Researcher: The target is an extensin-like C-terminal domain-containing protein from Phyllobacteriaceae. The site spans several strands and neighbouring loops, and the binder is a 76-residue minibinder.

Target sequence: MPAAEIACRVELRALGAAFSEADPVSDPAGCRIDYPVTVTSLGAGVALEPPALVNCAVATAAARFLREVVGPAATLHFGKDVEAVRQVSGYVCRPRNGSEKLSEHAYGNALDIAAFELAGGTVVRVEGTIDRSRREFLRSVRTAACGPFKTVLGPGSDADHANHFHFDLGKRRNGGTFCQ

Starting binder: ETLEEFEARVRAAKAAGSRLAALEVSWDLRRALRRSPSGLAEDPEVQRLFAAIAGSRDPEIMARYFERLFRYLRSR

Modeller: All structures and binding changes here are computed predictions, not measurements. Each design mutates the template, meaning the best binder so far.

Researcher: Binder Arg34, on helix 2, forms a salt bridge with target Glu49. Where does R34W land relative to the template?

Modeller: Far below it in predicted binding. The binder cannot be placed reliably, so its contacts are unknown. Losing the positive charge opposite Glu49 is a plausible cause.

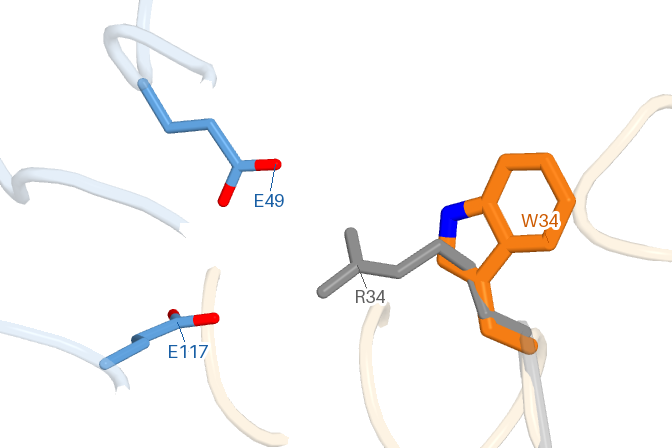
R34W overlaid on the template's pose near target Glu49 and Glu117, with the old side chain gray, the new one orange and target residues blue. In every panel, a dashed line is a polar contact in that particular model; the text follows the consensus of the predictions, so the two can differ.

Researcher: Binder Ala54, on helix 3, rests against target Pro50. True or false: A54L binds less well.

Modeller: True, as modelled. Leucine still meets Pro50, but binder Arg57 loses its hydrogen bond to target Ser89. The extra bulk may displace neighbouring contacts.

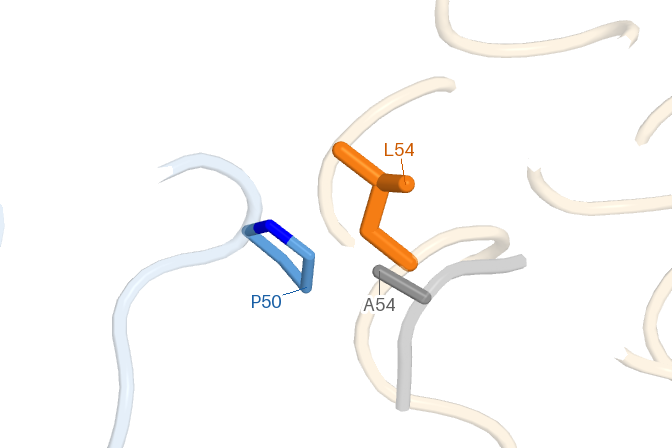
A54L beside target Pro50.

Researcher: Binder Leu20, on helix 2, touches target Asn163. If it changed along with Ala54, in L20H+A54S, would binding suffer?

Modeller: No, predicted binding improves, and both mutations enter the template. Each new residue keeps the old partner, and binder Arg31 no longer sits near the like-charged target Arg86. Polar groups of similar size may suit these spots, though neither mutation can be credited alone.

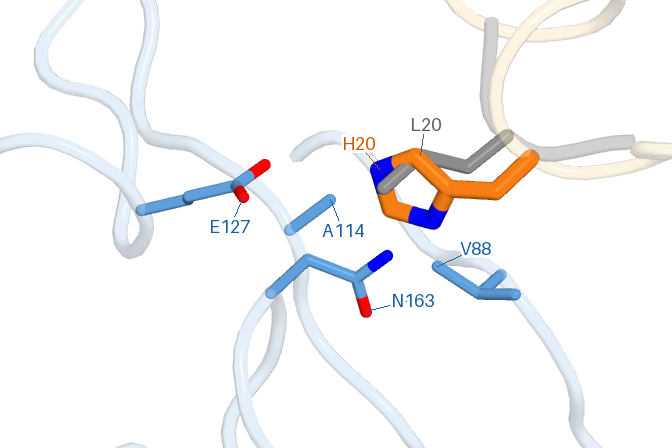
L20H among target Val88, Ala114, Glu127 and Asn163.

Researcher: Binder Pro59, on helix 4, has no lasting contact with the target. Does P59L weaken the interaction?

Modeller: Yes, the predicted interaction weakens. Leucine finds no steady partner either, but binder Arg31 gives up target Glu83 and Leu118 for Gly121 and Val123, and nears Arg86 again. The proline may shape the binder, although local contacts offer no explanation.

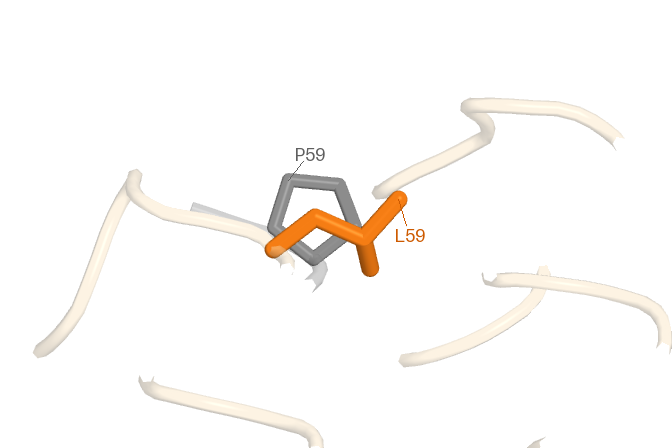
P59L, with no target residue near enough to show.

Researcher: Binder Arg31, on helix 2, forms salt bridges with target Glu83 and Glu117, while binder Ser54 touches target Pro50. Is R31H+S54I better, worse or a tie?

Modeller: Far worse, by prediction. His31 meets target Gly121 and Val123 but makes neither salt bridge. Ile54 keeps Pro50, while binder Arg57 leaves target Val92. Lost charge, renewed bulk at position 54, or both could be responsible.

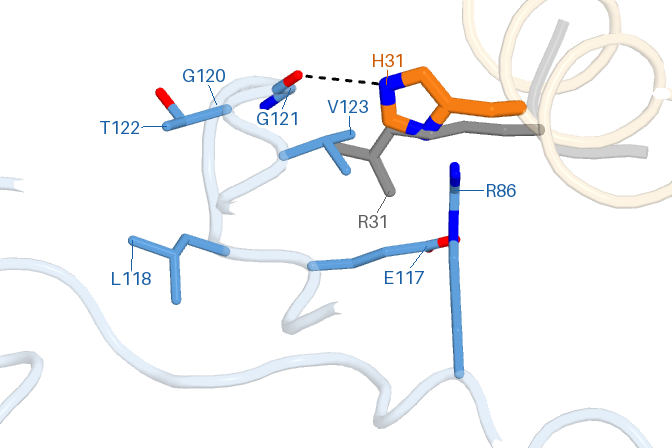
R31H near target Arg86, Glu117, Gly121 and Val123.

Researcher: Arg57, in a binder loop, lies against target Val92 and near target Arg94. Where does R57G land?

Modeller: Below the template in the predictions. Glycine makes no steady contact. Arginine's long chain probably gains more from packing than it loses to the nearby positive charge, and glycine may also loosen the loop.

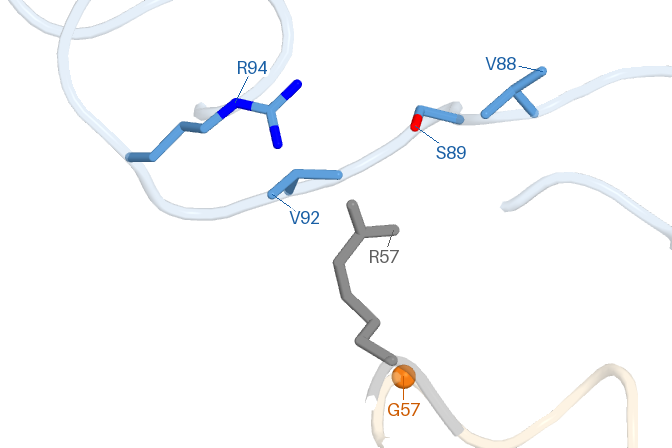
R57G near target Val88, Ser89, Val92 and Arg94.

Researcher: Binder His20 sits against target Asn163. True or false: with H20S, the binder no longer binds as well.

Modeller: True, it is expected to bind far less well. Serine only grazes Asn163. Binder Arg19 and Leu23 lose contacts with target Val88, and binder Arg57 with target Val92. Position 20 seems to need some bulk, as in leucine or histidine, to seat this region.

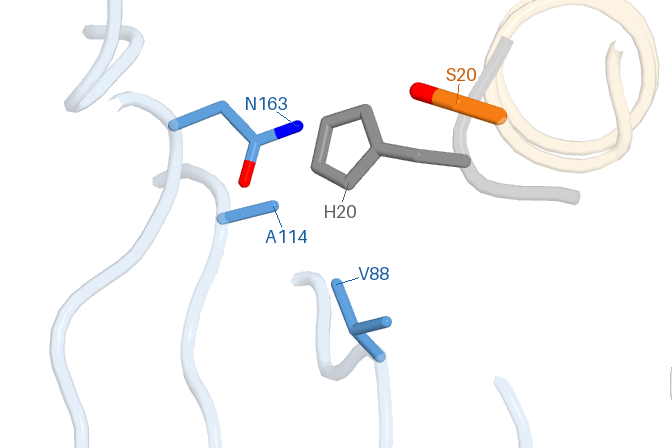
H20S near target Val88, Ala114 and Asn163.

Researcher: Binder Arg30, on helix 2, just brushes target Glu49. Would binding suffer with R30A?

Modeller: No, modelled binding improves, so R30A joins the template. The binder shifts, and Ala30 settles against target Glu49 and Pro50. Binder Arg19 gains a hydrogen bond to target Ser89, binder Trp27 switches its hydrogen bond from the target backbone at Glu49 to Gln87, and binder His20 leaves target Asn163. A small side chain probably lets the helix fit more closely.

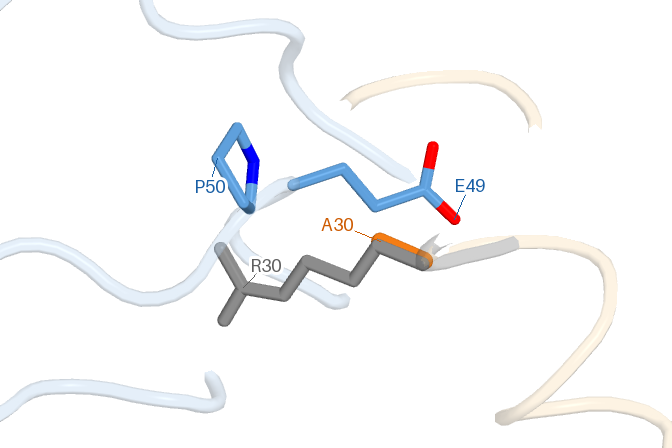
R30A beside target Glu49 and Pro50, with the earlier binder overlaid on the new pose.

Researcher: Besides that Ala30 contact, binder Gln47 on helix 3 touches target Thr40 and Pro51. Does A30L+Q47R weaken the interaction?

Modeller: Yes, the predicted weakening is large. Both positions keep their partners, but binder Phe50 loses target Pro51. Leucine may undo the close fit, though its effect cannot be separated from the arginine's.

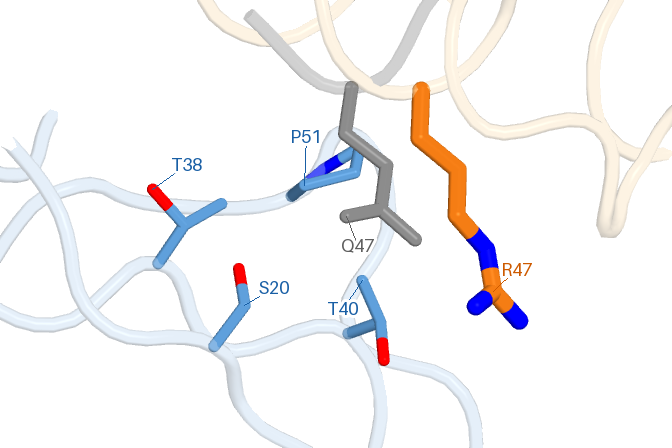
Q47R near target Ser20, Thr38, Thr40 and Pro51.

Researcher: Binder Trp27, on helix 2, lies against target Arg86 and Ala114 and bonds to the Gln87 backbone. Binder Arg31 pairs with target Glu117. Tag W27I+R31N as better, worse or a tie.

Modeller: Predicted to be far worse, with no dependable placement on the target. A broad ring, its hydrogen bond donor and a positive charge disappear together, so either mutation could account for it.

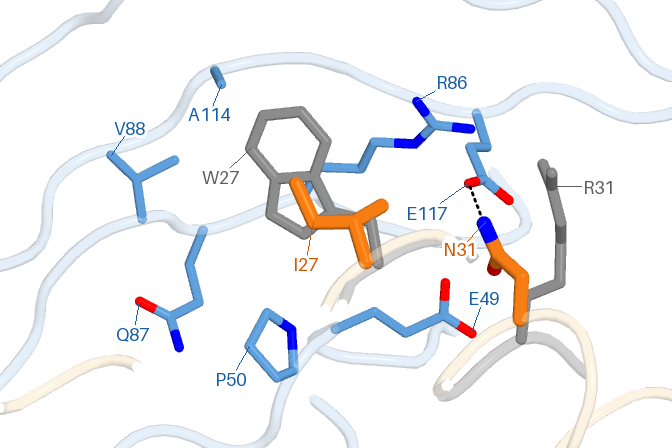
W27I+R31N with target residues including Arg86, Gln87, Ala114 and Glu117.

Researcher: Binder Ser26, on helix 2, scarcely reaches target Pro50, and binder Arg57 now leans on target Val92 and Arg94. Where does S26F+R57E fall?

Modeller: Below the template, as computed. The pose shifts, and Phe26 meets Pro50 while binder Ala30 loses it. Glu57 only skims Val92 and forms no salt bridge with Arg94, despite the opposite charge. Lost loop packing or crowding by the ring could explain the drop.

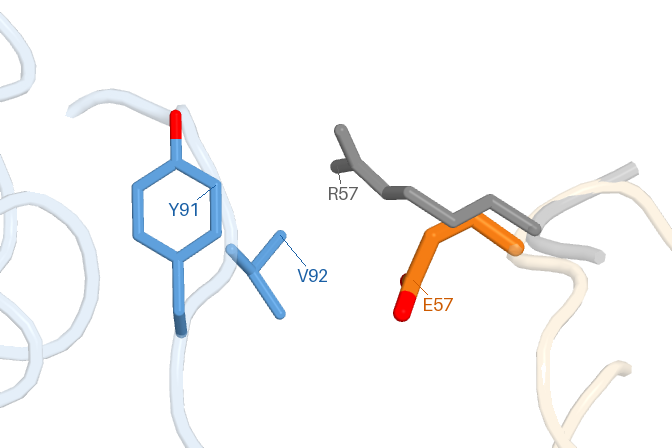
R57E near target Tyr91 and Val92, with the earlier binder overlaid on the new pose.

Researcher: Binder Arg34 now touches target Ala47 and bridges target Glu49 and Glu117. True or false: R34H binds less well.

Modeller: True, by a wide predicted margin. Histidine keeps only Ala47. Shorter and mostly neutral, it makes neither salt bridge. Together with R34W, this suggests the position needs a long, positive side chain.

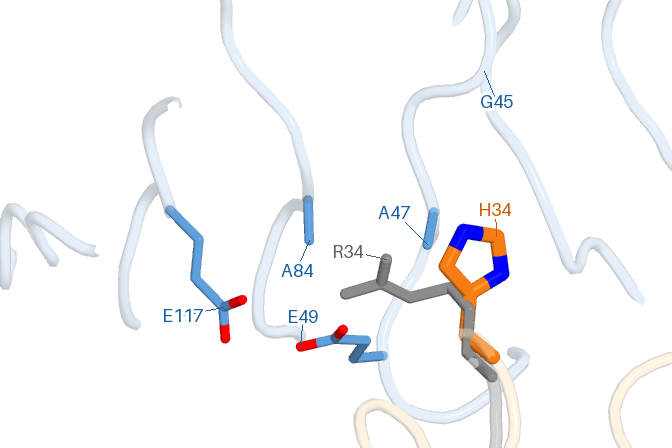
R34H near target Ala47, Glu49 and Glu117.

Researcher: Binder Phe50, on helix 3, covers target Pro50 and Pro51. Would binding suffer with F50W?

Modeller: Yes, predicted binding suffers greatly. Tryptophan touches both prolines, but binder Ala30 loses target Pro50, binder Arg31 loses target Glu117, and binder Arg34 loses target Ala47. Aromatic rings generally suit proline, but the larger one may push helix 2 out of place.

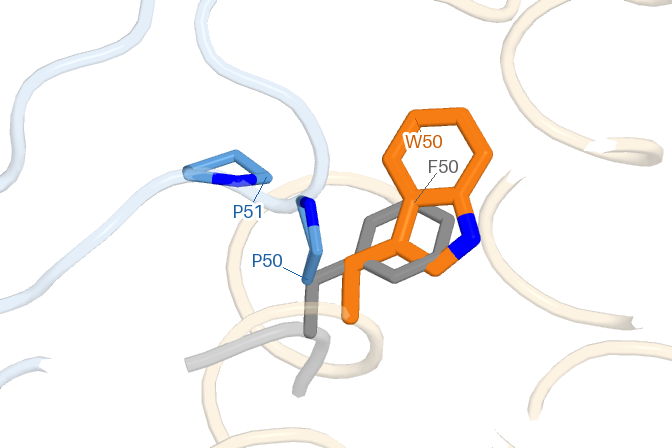
F50W beside target Pro50 and Pro51.

Researcher: On helix 2, binder Arg19 hydrogen-bonds to target Ser89 and the Val88 backbone, and binder Asp28 pairs with target Arg86. Does R19I+D28Y weaken the interaction?

Modeller: Yes, sharply in the prediction. Ile19 has no steady partner, and Tyr28 hardly reaches target Arg86 and Arg125. New contacts elsewhere apparently cannot replace the lost hydrogen bonds and salt bridge, though each mutation's share is unknown.

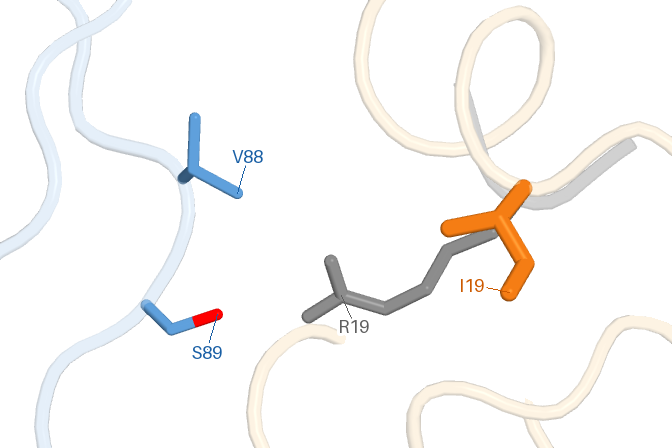
R19I near target Val88 and Ser89.

Researcher: Binder Ala51, on helix 3, lightly touches target Pro51 and Leu53. Is A51R better, worse or a tie?

Modeller: About a tie in predicted binding, so the template keeps alanine. Arg51 rests on Leu53 and binder Glu24 pairs with target Arg125, but losses include the bridge from binder Arg34 to target Glu117. The gains and losses may cancel.

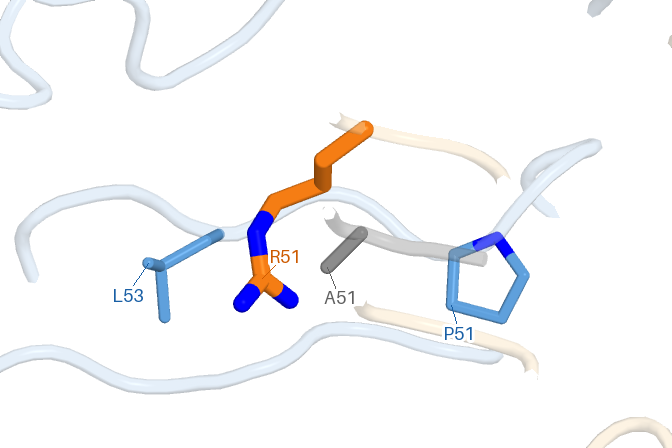
A51R near target Pro51 and Leu53.

Researcher: Binder Arg35, on helix 2, forms a salt bridge with target Glu83. Where does R35Q land?

Modeller: Below the template in modelled binding. Glutamine makes no lasting contact, which suggests that polarity alone cannot replace arginine's charge and reach.

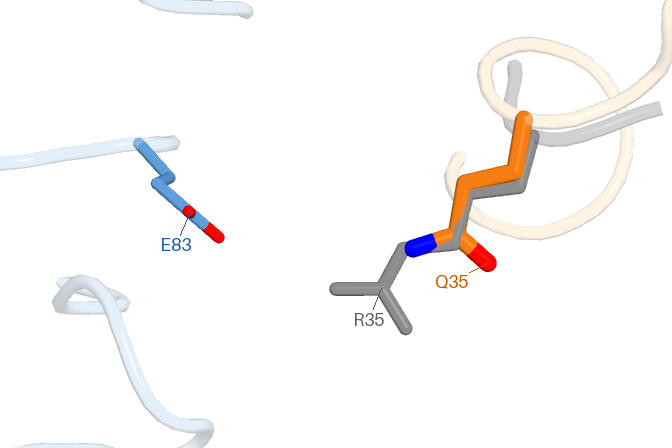
R35Q near target Glu83.

Researcher: Which design is best overall?

Modeller: L20H+R30A+A54S, which is predicted to bind far better than the start, with a confidently modelled interface.

Its sequence: ETLEEFEARVRAAKAAGSRHAALEVSWDLARALRRSPSGLAEDPEVQRLFAAISGSRDPEIMARYFERLFRYLRSR

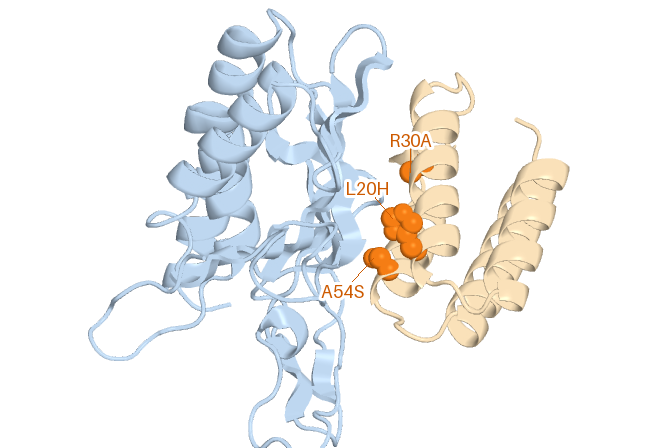
The final complex, with the target pale blue, the binder pale orange and the side chains changed by L20H+R30A+A54S as orange spheres.

Researcher: What does this target want from a binder?

Modeller: The predictions favor long, positive side chains on helix 2 facing the target's acids: binder Arg34 at target Glu49 and Glu117, and binder Arg35 at target Glu83. They also favor binder Phe50 over the target's proline pair, and binder Arg57 along target Val92.

Binder Arg19 bonds to target Val88 and Ser89, binder Trp27 and Asp28 engage target Arg86, and binder Arg31 pairs with target Glu117. These look worth keeping, although they change only in double mutations.

Elsewhere on the binder, the predictions favor small residues at positions 30 and 54, some bulk at 20 and proline at 59. They argue against removing the salt bridges, stripping the side chain from position 57, or adding bulk around target Pro50.